# A nanobody against the two-helix surface of an ArsF family protein

A phenylalanine sits on a short helix of the target, its ring offering a broad, oily surface about one turn from a negatively charged glutamate. The protein is a nitrophenyl compound nitroreductase subunit ArsF family protein from Bacteroidales, possibly just one domain of it, and the binder was a 112-residue nanobody.

Target: MKKALLMLALAMGMFSCSTKSTETQTDQAQVAENVKDHVELVYFHGKQRCITCRAIEKYSQEVVDSLVTSGVPADELTFNVVDINENEAMADSYEVIGSSLYLVKFDNGQETRDNLTEFGFGYAKNKPDVFKQGLTDKIKTALK

Starting nanobody: EVQLVESGGGLVQAGGSLRLSCVASGINLDDSAIAWYRQPPGNERDWVATIAPSVQLYADSVKGRFTVSRDNAKNTLYLQMNSLEPEDTATYYCWDDGYDIWGQGTLVTVSS

Predicted structure:
């Protein structure tokens, strides 16, 4: 959360003066892009919350909290919960229309999205320990 | 009241096909998230597929071989199973994620 907010503030080009936006914004965008390595776990949901949907959200939060407590810096790993109906632009960018789980890696200015939705539906409700261990392993791999 | 009833299970040879049905009562399928699970002999229930408004999701082990669909006029879900393998032998259940109800199950046996 903190690193994503900081990266967004830098990416949005919050700046002191409009008259110098041309040259300075270009340089700042490249520098911000180069220093924003991190991993985000993103869970999208709609208005109707199913039992499996709630399990995915709950156990994803538990995995992220556990990793941060065990030493992963809080600015390198965040968990974002997104209401599709309140964030249509983000939902459109991911092309989601229902409950979806994504592991997103920002590495040297490059964004990659790993769709874990089927993994979440397959394990989170029925085999939560398998879900949590598998998600932990996937996040650790993305953090390397 | 709210009820799910599976049917269509049976014995089939490896490489064969089978279609399972799940008839829903008291549930509007257009608004429901319903999943197929299977329980292999001596094992726990494993997720197979989910159908919900605008999404169809599959376990990796069945992707490309199984297709989930619905017929709203009959209030029925289907699981089309193609290229069956002995590892697909299980009791298959449908489950409504909103009401947290299960059907009674239908046994599929795939012989080598």
């Amino acid at each position: 959360m903190k690193k994503a907010l900081l990266m967004l503030a830098l990416a949005m080009g919050m700046f002191s003066c409009s008259t110098k936006s041309t040259e300075t914004q270009t340089d700042q965008a490249q520098v911000a892009e180069n220093v924003k390595d991190h991993v985000e776990l993103v869970y999208f949901h709609g208005k109707q919350r199913c039992i499996t949907c709630r399990a995915i959200e709950k156990y994803s939060q538990e995995v992220v909290d556990s990793l941060v407590t065990s030493g992963v810096p809080a600015d390198e790993l965040t968990f974002n919960v997104v209401d599709i109906n309140e964030n249509e632009a983000m939902a459109d960018s991911y092309e989601v229309i229902g409950s979806s789980l994504y592991l997103v890696k920002f590495d040297n200015g490059q964004e990659t999205r790993d769709n874990l939705t089927e993994f979440g539906f397959g394990y989170a409700k029925n085999k939560p320990d398998v879900f949590k261990q598998g998600l932990t392993d996937k996040i650790k791999t993305a953090l390397k | 009241e709210v009820q799910l009833v599976e049917s269509g299970g049976g014995l089939v040879q490896a490489g064969g096909s089978l279609r399972l049905s799940c008839v829903a009562s008291g549930i509007n399928l257009d608004d429901s998230a319903i999943a197929w699970y299977r329980q292999p002999p001596g094992n726990e229930r494993d997720w197979v597929a989910t159908i919900a408004p605008s999404v169809q999701l599959y376990a990796d082990s069945v992707k490309g071989r199984f297709t989930v669909s619905r017929d709203n006029a009959k209030n029925t879900l289907y699981l089309q199973m193609n290229s069956l393998e002995p590892e697909d032998t299980a009791t298959y259940y449908c489950w409504d994620d909103g009401y947290d109800i299960w059907g009674q199950g239908t046994l599929v046996t795939v012989s080598s």

Every structure and every shift in binding described here came from computation, and none was checked by experiment. Residues are numbered sequentially along each chain, not by an antibody scheme.

That phenylalanine is Phe121, and the glutamate is Glu118. In the starting model, the nanobody's Trp47, Thr50 and Leu57 gathered around the ring, while its CDR3 loop met a second target helix at Ile51 and Thr52. A script made each candidate by applying one edit to the parent sequence, meaning the best design up to that point.

## The contacts at Ile51 and Phe121

The first candidate carried D100R, and its predicted affinity fell. The nanobody's Asp100 had rested against the target's Ile51, but with arginine there the model could not settle on a binding arrangement. The edit reversed the charge and lengthened the side chain, and either change may have been unwelcome.

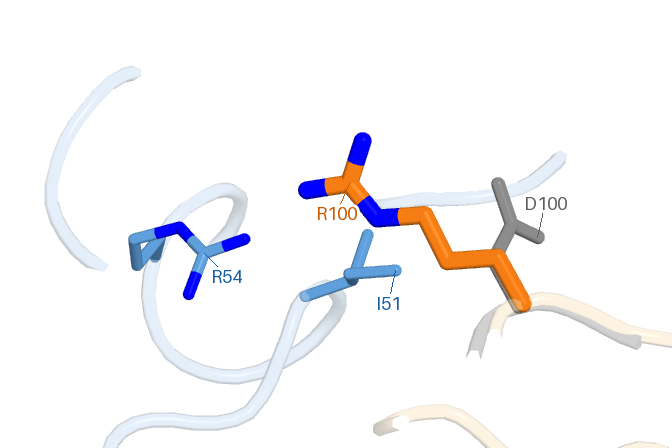
D100R overlaid on the earlier pose near the target's Ile51 and Arg54, with the old side chain gray, the new one orange and target residues blue. The close-ups each come from a single predicted structure, whose polar contacts are dashed; some don't hold up in repeat predictions, and the text doesn't count them.

L57D, in CDR2, was expected to reduce affinity. Leu57 had lain across the target's Thr117, Glu118 and Phe121, and the aspartate version had no dependable pose. A carboxylate would plausibly be a poor neighbor here, giving up hydrophobic contact with the ring while approaching another negative charge.

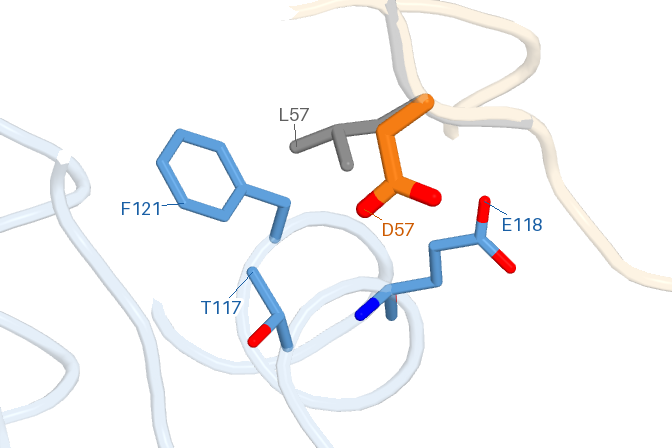
L57D overlaid on the earlier pose, beside the target's Thr117, Glu118 and Phe121.

With D97A, the nanobody was less likely to bind, by the model. Its Asp97 had touched the target's Cys50, Ile51 and Thr52, forming hydrogen bonds to the backbone of the last two and a further one to Thr52. Aspartate suits the start of a helix, where backbone NH groups lack partners. Alanine has no side-chain oxygen to offer them, which may be why the complex could no longer be placed reliably.

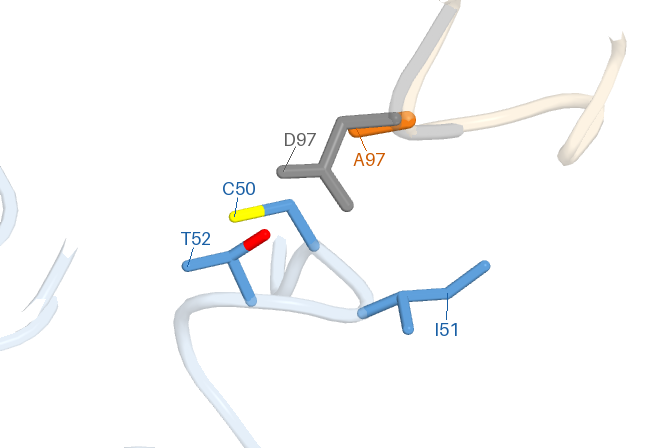
D97A overlaid on the earlier pose, with the target's Cys50, Ile51 and Thr52.

D97I came out behind in the prediction as well, with no convincing pose. Isoleucine supplied more hydrophobic bulk than alanine, but it apparently could not make up for the aspartate's hydrogen bonds. The starting design remained the parent sequence.

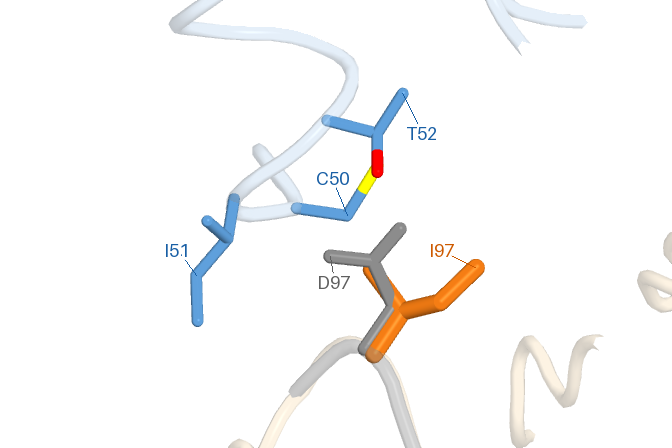
D97I overlaid on the earlier pose, facing the target's Cys50, Ile51 and Thr52.

## Position 55 of CDR2

V55F was expected to enhance affinity greatly, and it became the parent sequence. Val55 had only grazed the target's Ile97, whereas Phe55 lay against Glu118 and Phe121 in a shifted pose. The larger ring probably covered surface that valine could not reach.

The shift also rearranged other contacts. The nanobody's Tyr37 gained hydrogen bonds to the target's Lys125 and Asn126, and Trp47 traded the target's Gly122 for Asn126. Binder Asp46 lost its salt bridge to target Lys127, and binder Ser54 drew back from target Ile97.

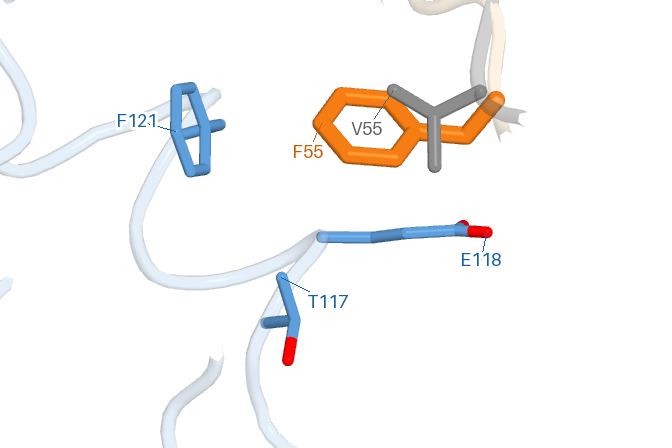
V55F with the old binder overlaid on the new pose, near the target's Thr117, Glu118 and Phe121.

## CDR3 at the start of the Ile51 helix

The modelled interface deteriorated with G98P. The nanobody's Gly98 had brushed the target's Gln48, Arg49 and Cys50, while proline kept only a faint contact with Cys50 and the pose moved. Proline restricts the backbone far more than glycine does, so it may have disturbed the loop right next to Asp97.

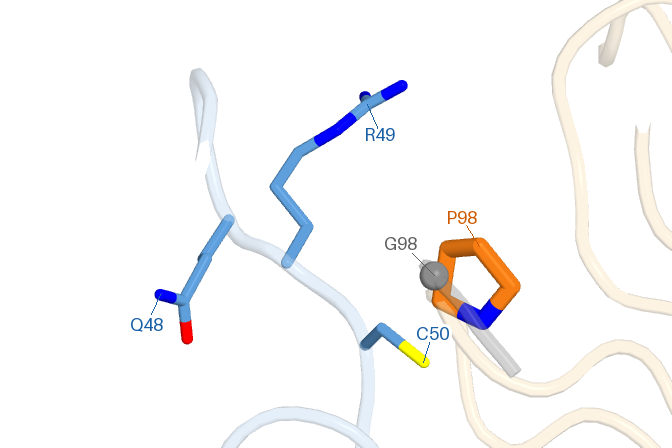
G98P beside the target's Gln48, Arg49 and Cys50.

D97Y sent predicted affinity sharply down. In this parent sequence, Asp97 had retained its hydrogen bonds to the target's Ile51 and Thr52 and also made a backbone-to-backbone bond with Ile51. Tyrosine left the pose uncertain. Its hydroxyl can form hydrogen bonds, but it sits at the far end of a ring, probably too distant to stand in for a compact carboxylate.

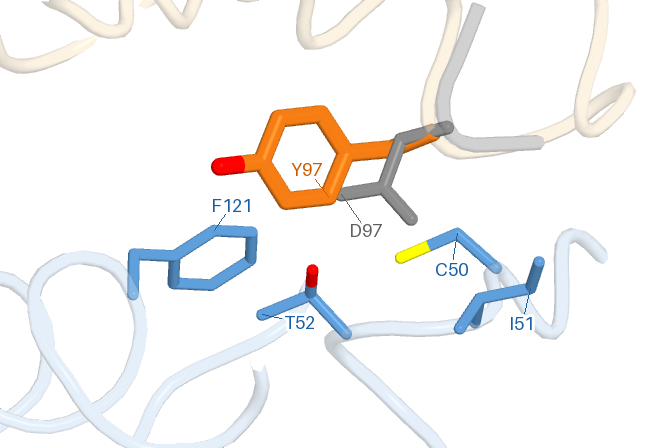
D97Y with the target's Cys50, Ile51, Thr52 and Phe121.

The D97L candidate finished far behind in the prediction. Leucine is branched much like aspartate but is entirely nonpolar, and it too yielded no trustworthy complex. Taken together, the replacements suggested that this spot needed short-reach hydrogen bonding more than it needed filling.

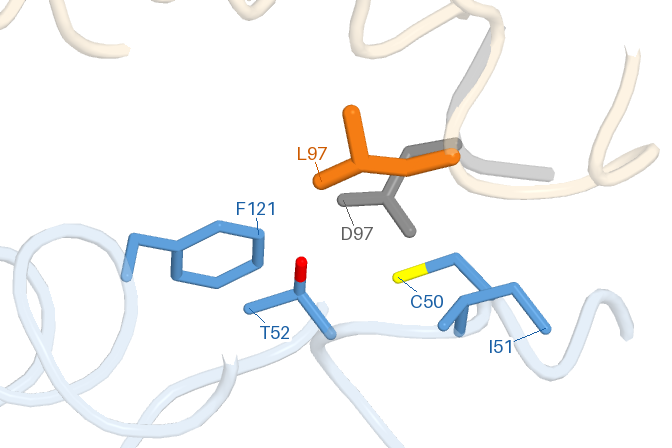
D97L overlaid on the earlier pose, near the target's Cys50, Ile51, Thr52 and Phe121.

## CDR2 around Phe121 and Ile97

L57W made binding much less likely, by the model. Leu57 had been in contact with the target's Glu118 and Phe121, and with tryptophan no clear arrangement emerged. Hydrophobic character alone was seemingly not enough, perhaps because the double ring was too large for the space.

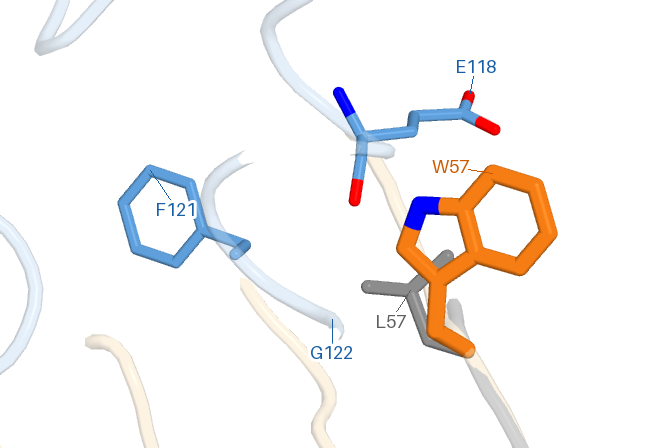
L57W overlaid on the earlier pose, with the target's Glu118, Phe121 and Gly122.

Predicted affinity also fell steeply for L57K. Lysine could in principle pair with the target's Glu118, yet the model found no reliable pose to replace the one leucine had supported. With both charges and a large aromatic faring poorly, the position appeared to prefer a medium-sized, nonpolar side chain.

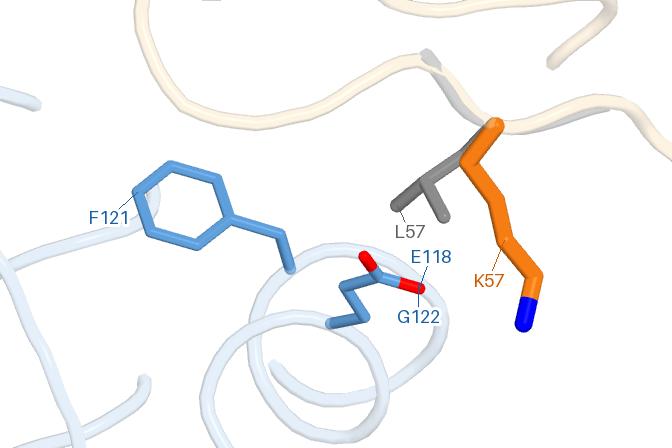
L57K overlaid on the earlier pose, next to the target's Glu118, Phe121 and Gly122.

With A52F, the modelled interface improved by a wide margin, and the edit joined V55F in the parent sequence. Ala52 had made no consistent contact with the target, but Phe52 reached Phe121. Bringing two aromatic rings together likely buried surface that the small methyl group had left open.

The pose moved again. The nanobody's Asp46 recovered its salt bridge to the target's Lys127, the Arg45 backbone bonded to target Asn126, and Trp47 swapped Asn126 for Glu118. Tyr37 gave up its hydrogen bonds to Lys125 and Asn126.

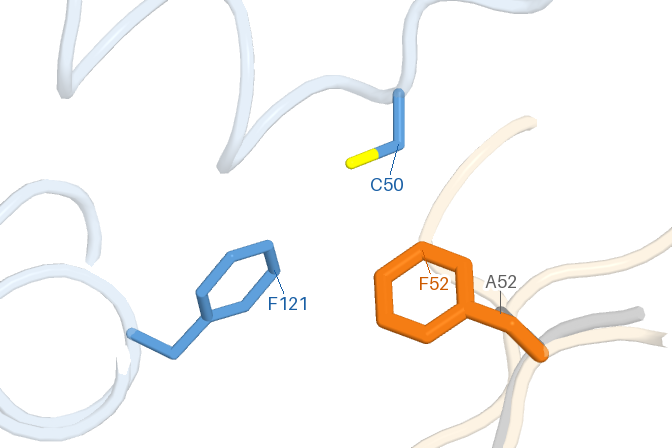
A52F with the old binder overlaid on the new pose, beside the target's Cys50 and Phe121.

S54R came out ahead in the prediction and was carried forward, giving a parent sequence with three edits. Serine and arginine alike only skimmed the target's Ile97, so the contacts did not explain the gain. A longer-range effect of the positive charge is possible, but no new salt bridge appeared.

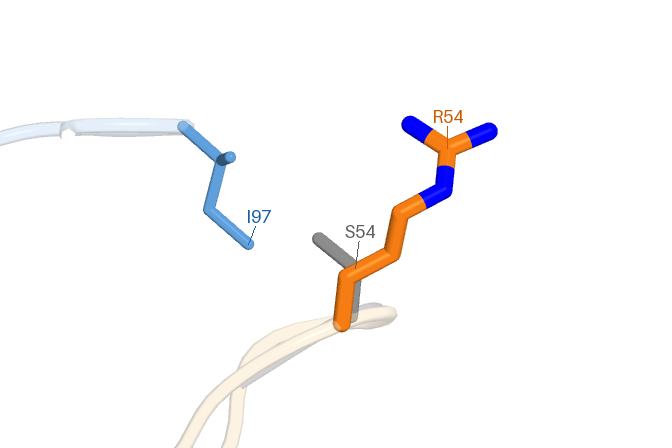
S54R near the target's Ile97.

Y58L left predicted affinity about where it was, and the parent sequence kept its tyrosine. Both residues formed a hydrogen bond to the target's Glu118 through their backbone. That bond does not use the side chain, which probably explains the tolerance.

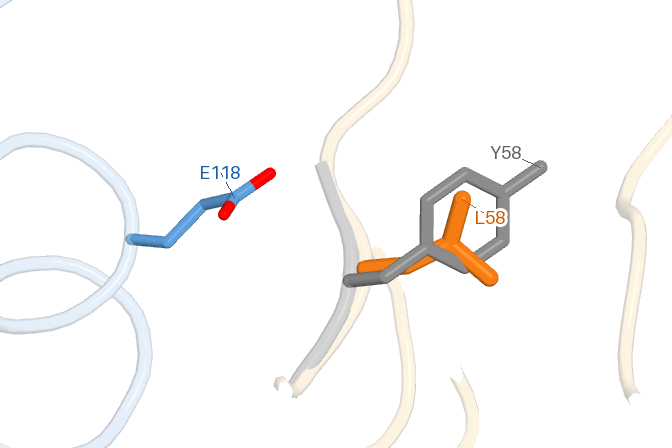
Y58L beside the target's Glu118.

F55G was expected to reduce affinity. By this stage the nanobody's Phe55 had moved over to the target's Ile97 and Gly98, and glycine made no lasting contact in its place. Binder Tyr99 picked up a contact with target Arg49, apparently too little to compensate. The ring thus seemed useful even with different partners from those it first had.

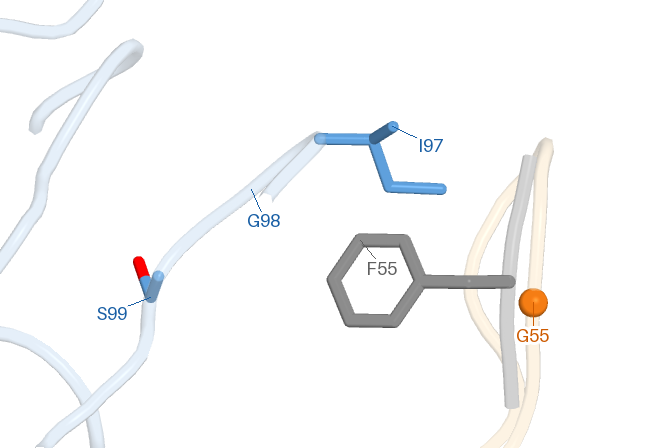
F55G with the target's Ile97, Gly98 and Ser99.

## The edges near Ile51, Gln48 and Ile97

The D100T candidate was less likely to bind, by the model. Threonine touched the target's Ile51 just as aspartate had, so no lost contact accounted for the decline. The missing negative charge may have mattered, as it may have with arginine.

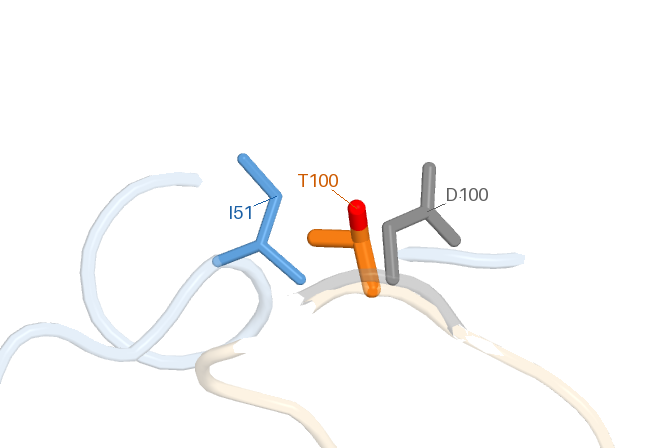
D100T against the target's Ile51.

D31T, in CDR1, came out roughly level in the prediction and was not adopted. Asp31 had been only marginally in touch with the target's Gln48, and Thr31 made a backbone hydrogen bond to it. An extra bond at the rim, where water can compete, may be worth little.

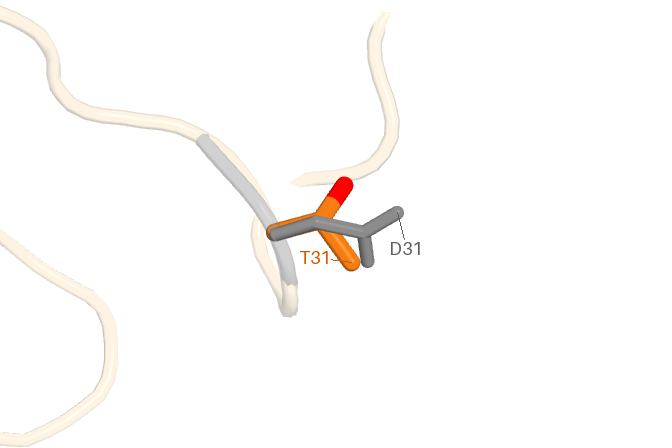
D31T, with no target residue close enough to be drawn.

For D100E, the modelled interface deteriorated badly. Glutamate preserved both the charge and the contact with the target's Ile51, but the nanobody's Trp95 lost its own contact with Ile51 while Asp97 gained one. The extra carbon may have upset the fit of CDR3. Across the replacements at position 100, aspartate's short reach and charge seemed to matter together.

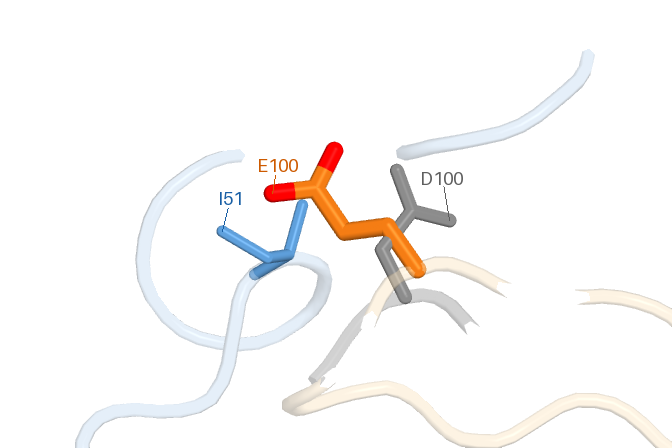
D100E against the target's Ile51.

R54I brought a large fall in predicted affinity. Like the nanobody's Arg54, isoleucine hardly met the target's Ile97, and the only other change was a new contact between binder Asp97 and target Ile51. Neither explained the drop. Given the results for serine and arginine, this position may suit a polar, ideally positive, side chain.

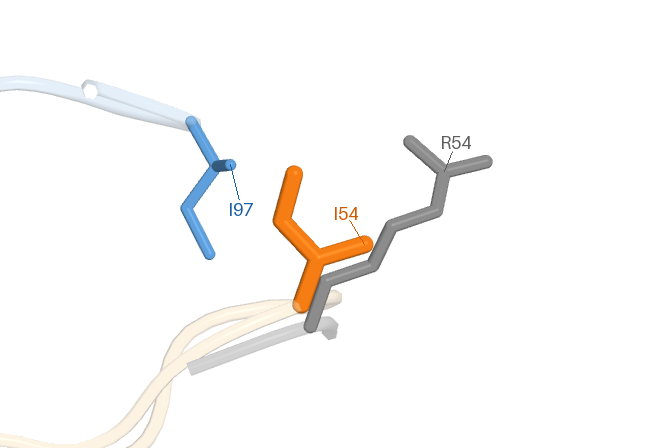
R54I near the target's Ile97.

## The whole interface

The best design combined A52F, S54R and V55F, all in CDR2. It came out far ahead of the start in the prediction, and its interface was modelled with confidence.

Final nanobody: EVQLVESGGGLVQAGGSLRLSCVASGINLDDSAIAWYRQPPGNERDWVATIFPRFQLYADSVKGRFTVSRDNAKNTLYLQMNSLEPEDTATYYCWDDGYDIWGQGTLVTVSS

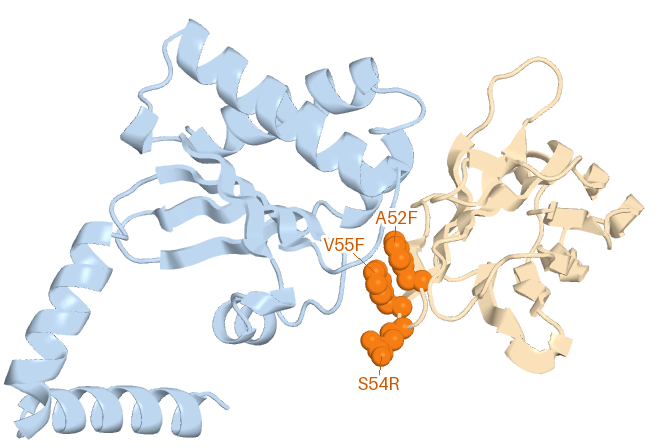
The final complex, with the target pale blue, the binder pale orange and the side chains that differ from the start shown as orange spheres.

For this target, the predictions favored hydrophobic cover around Phe121: a phenylalanine at binder position 52, which also reached the target's Gln48, and a leucine at 57. They favored another ring at 55, which ended up against the target's Ile97 and Gly98. At the other helix they favored Asp97, hydrogen-bonded to the target's Ile51 and Thr52, with glycine at 98 and a short aspartate at 100. Arginine was preferred at 54 for reasons the contacts left open, while 31 and 58 each tolerated the replacement tried.

Other binder contacts were never edited, so their worth was untested. These included Trp47 against the Phe121 helix, Trp95 against the target's Ile51 and Lys125, and salt bridges from Asp46 and Lys63 to the target's Lys127 and Glu118.

The predictions argued against charge or extra bulk at 57, removing the ring at 55, isoleucine at 54 and proline at 98. They also disfavored every replacement tried for the aspartates at 97 and 100, even one as mild as glutamate at 100.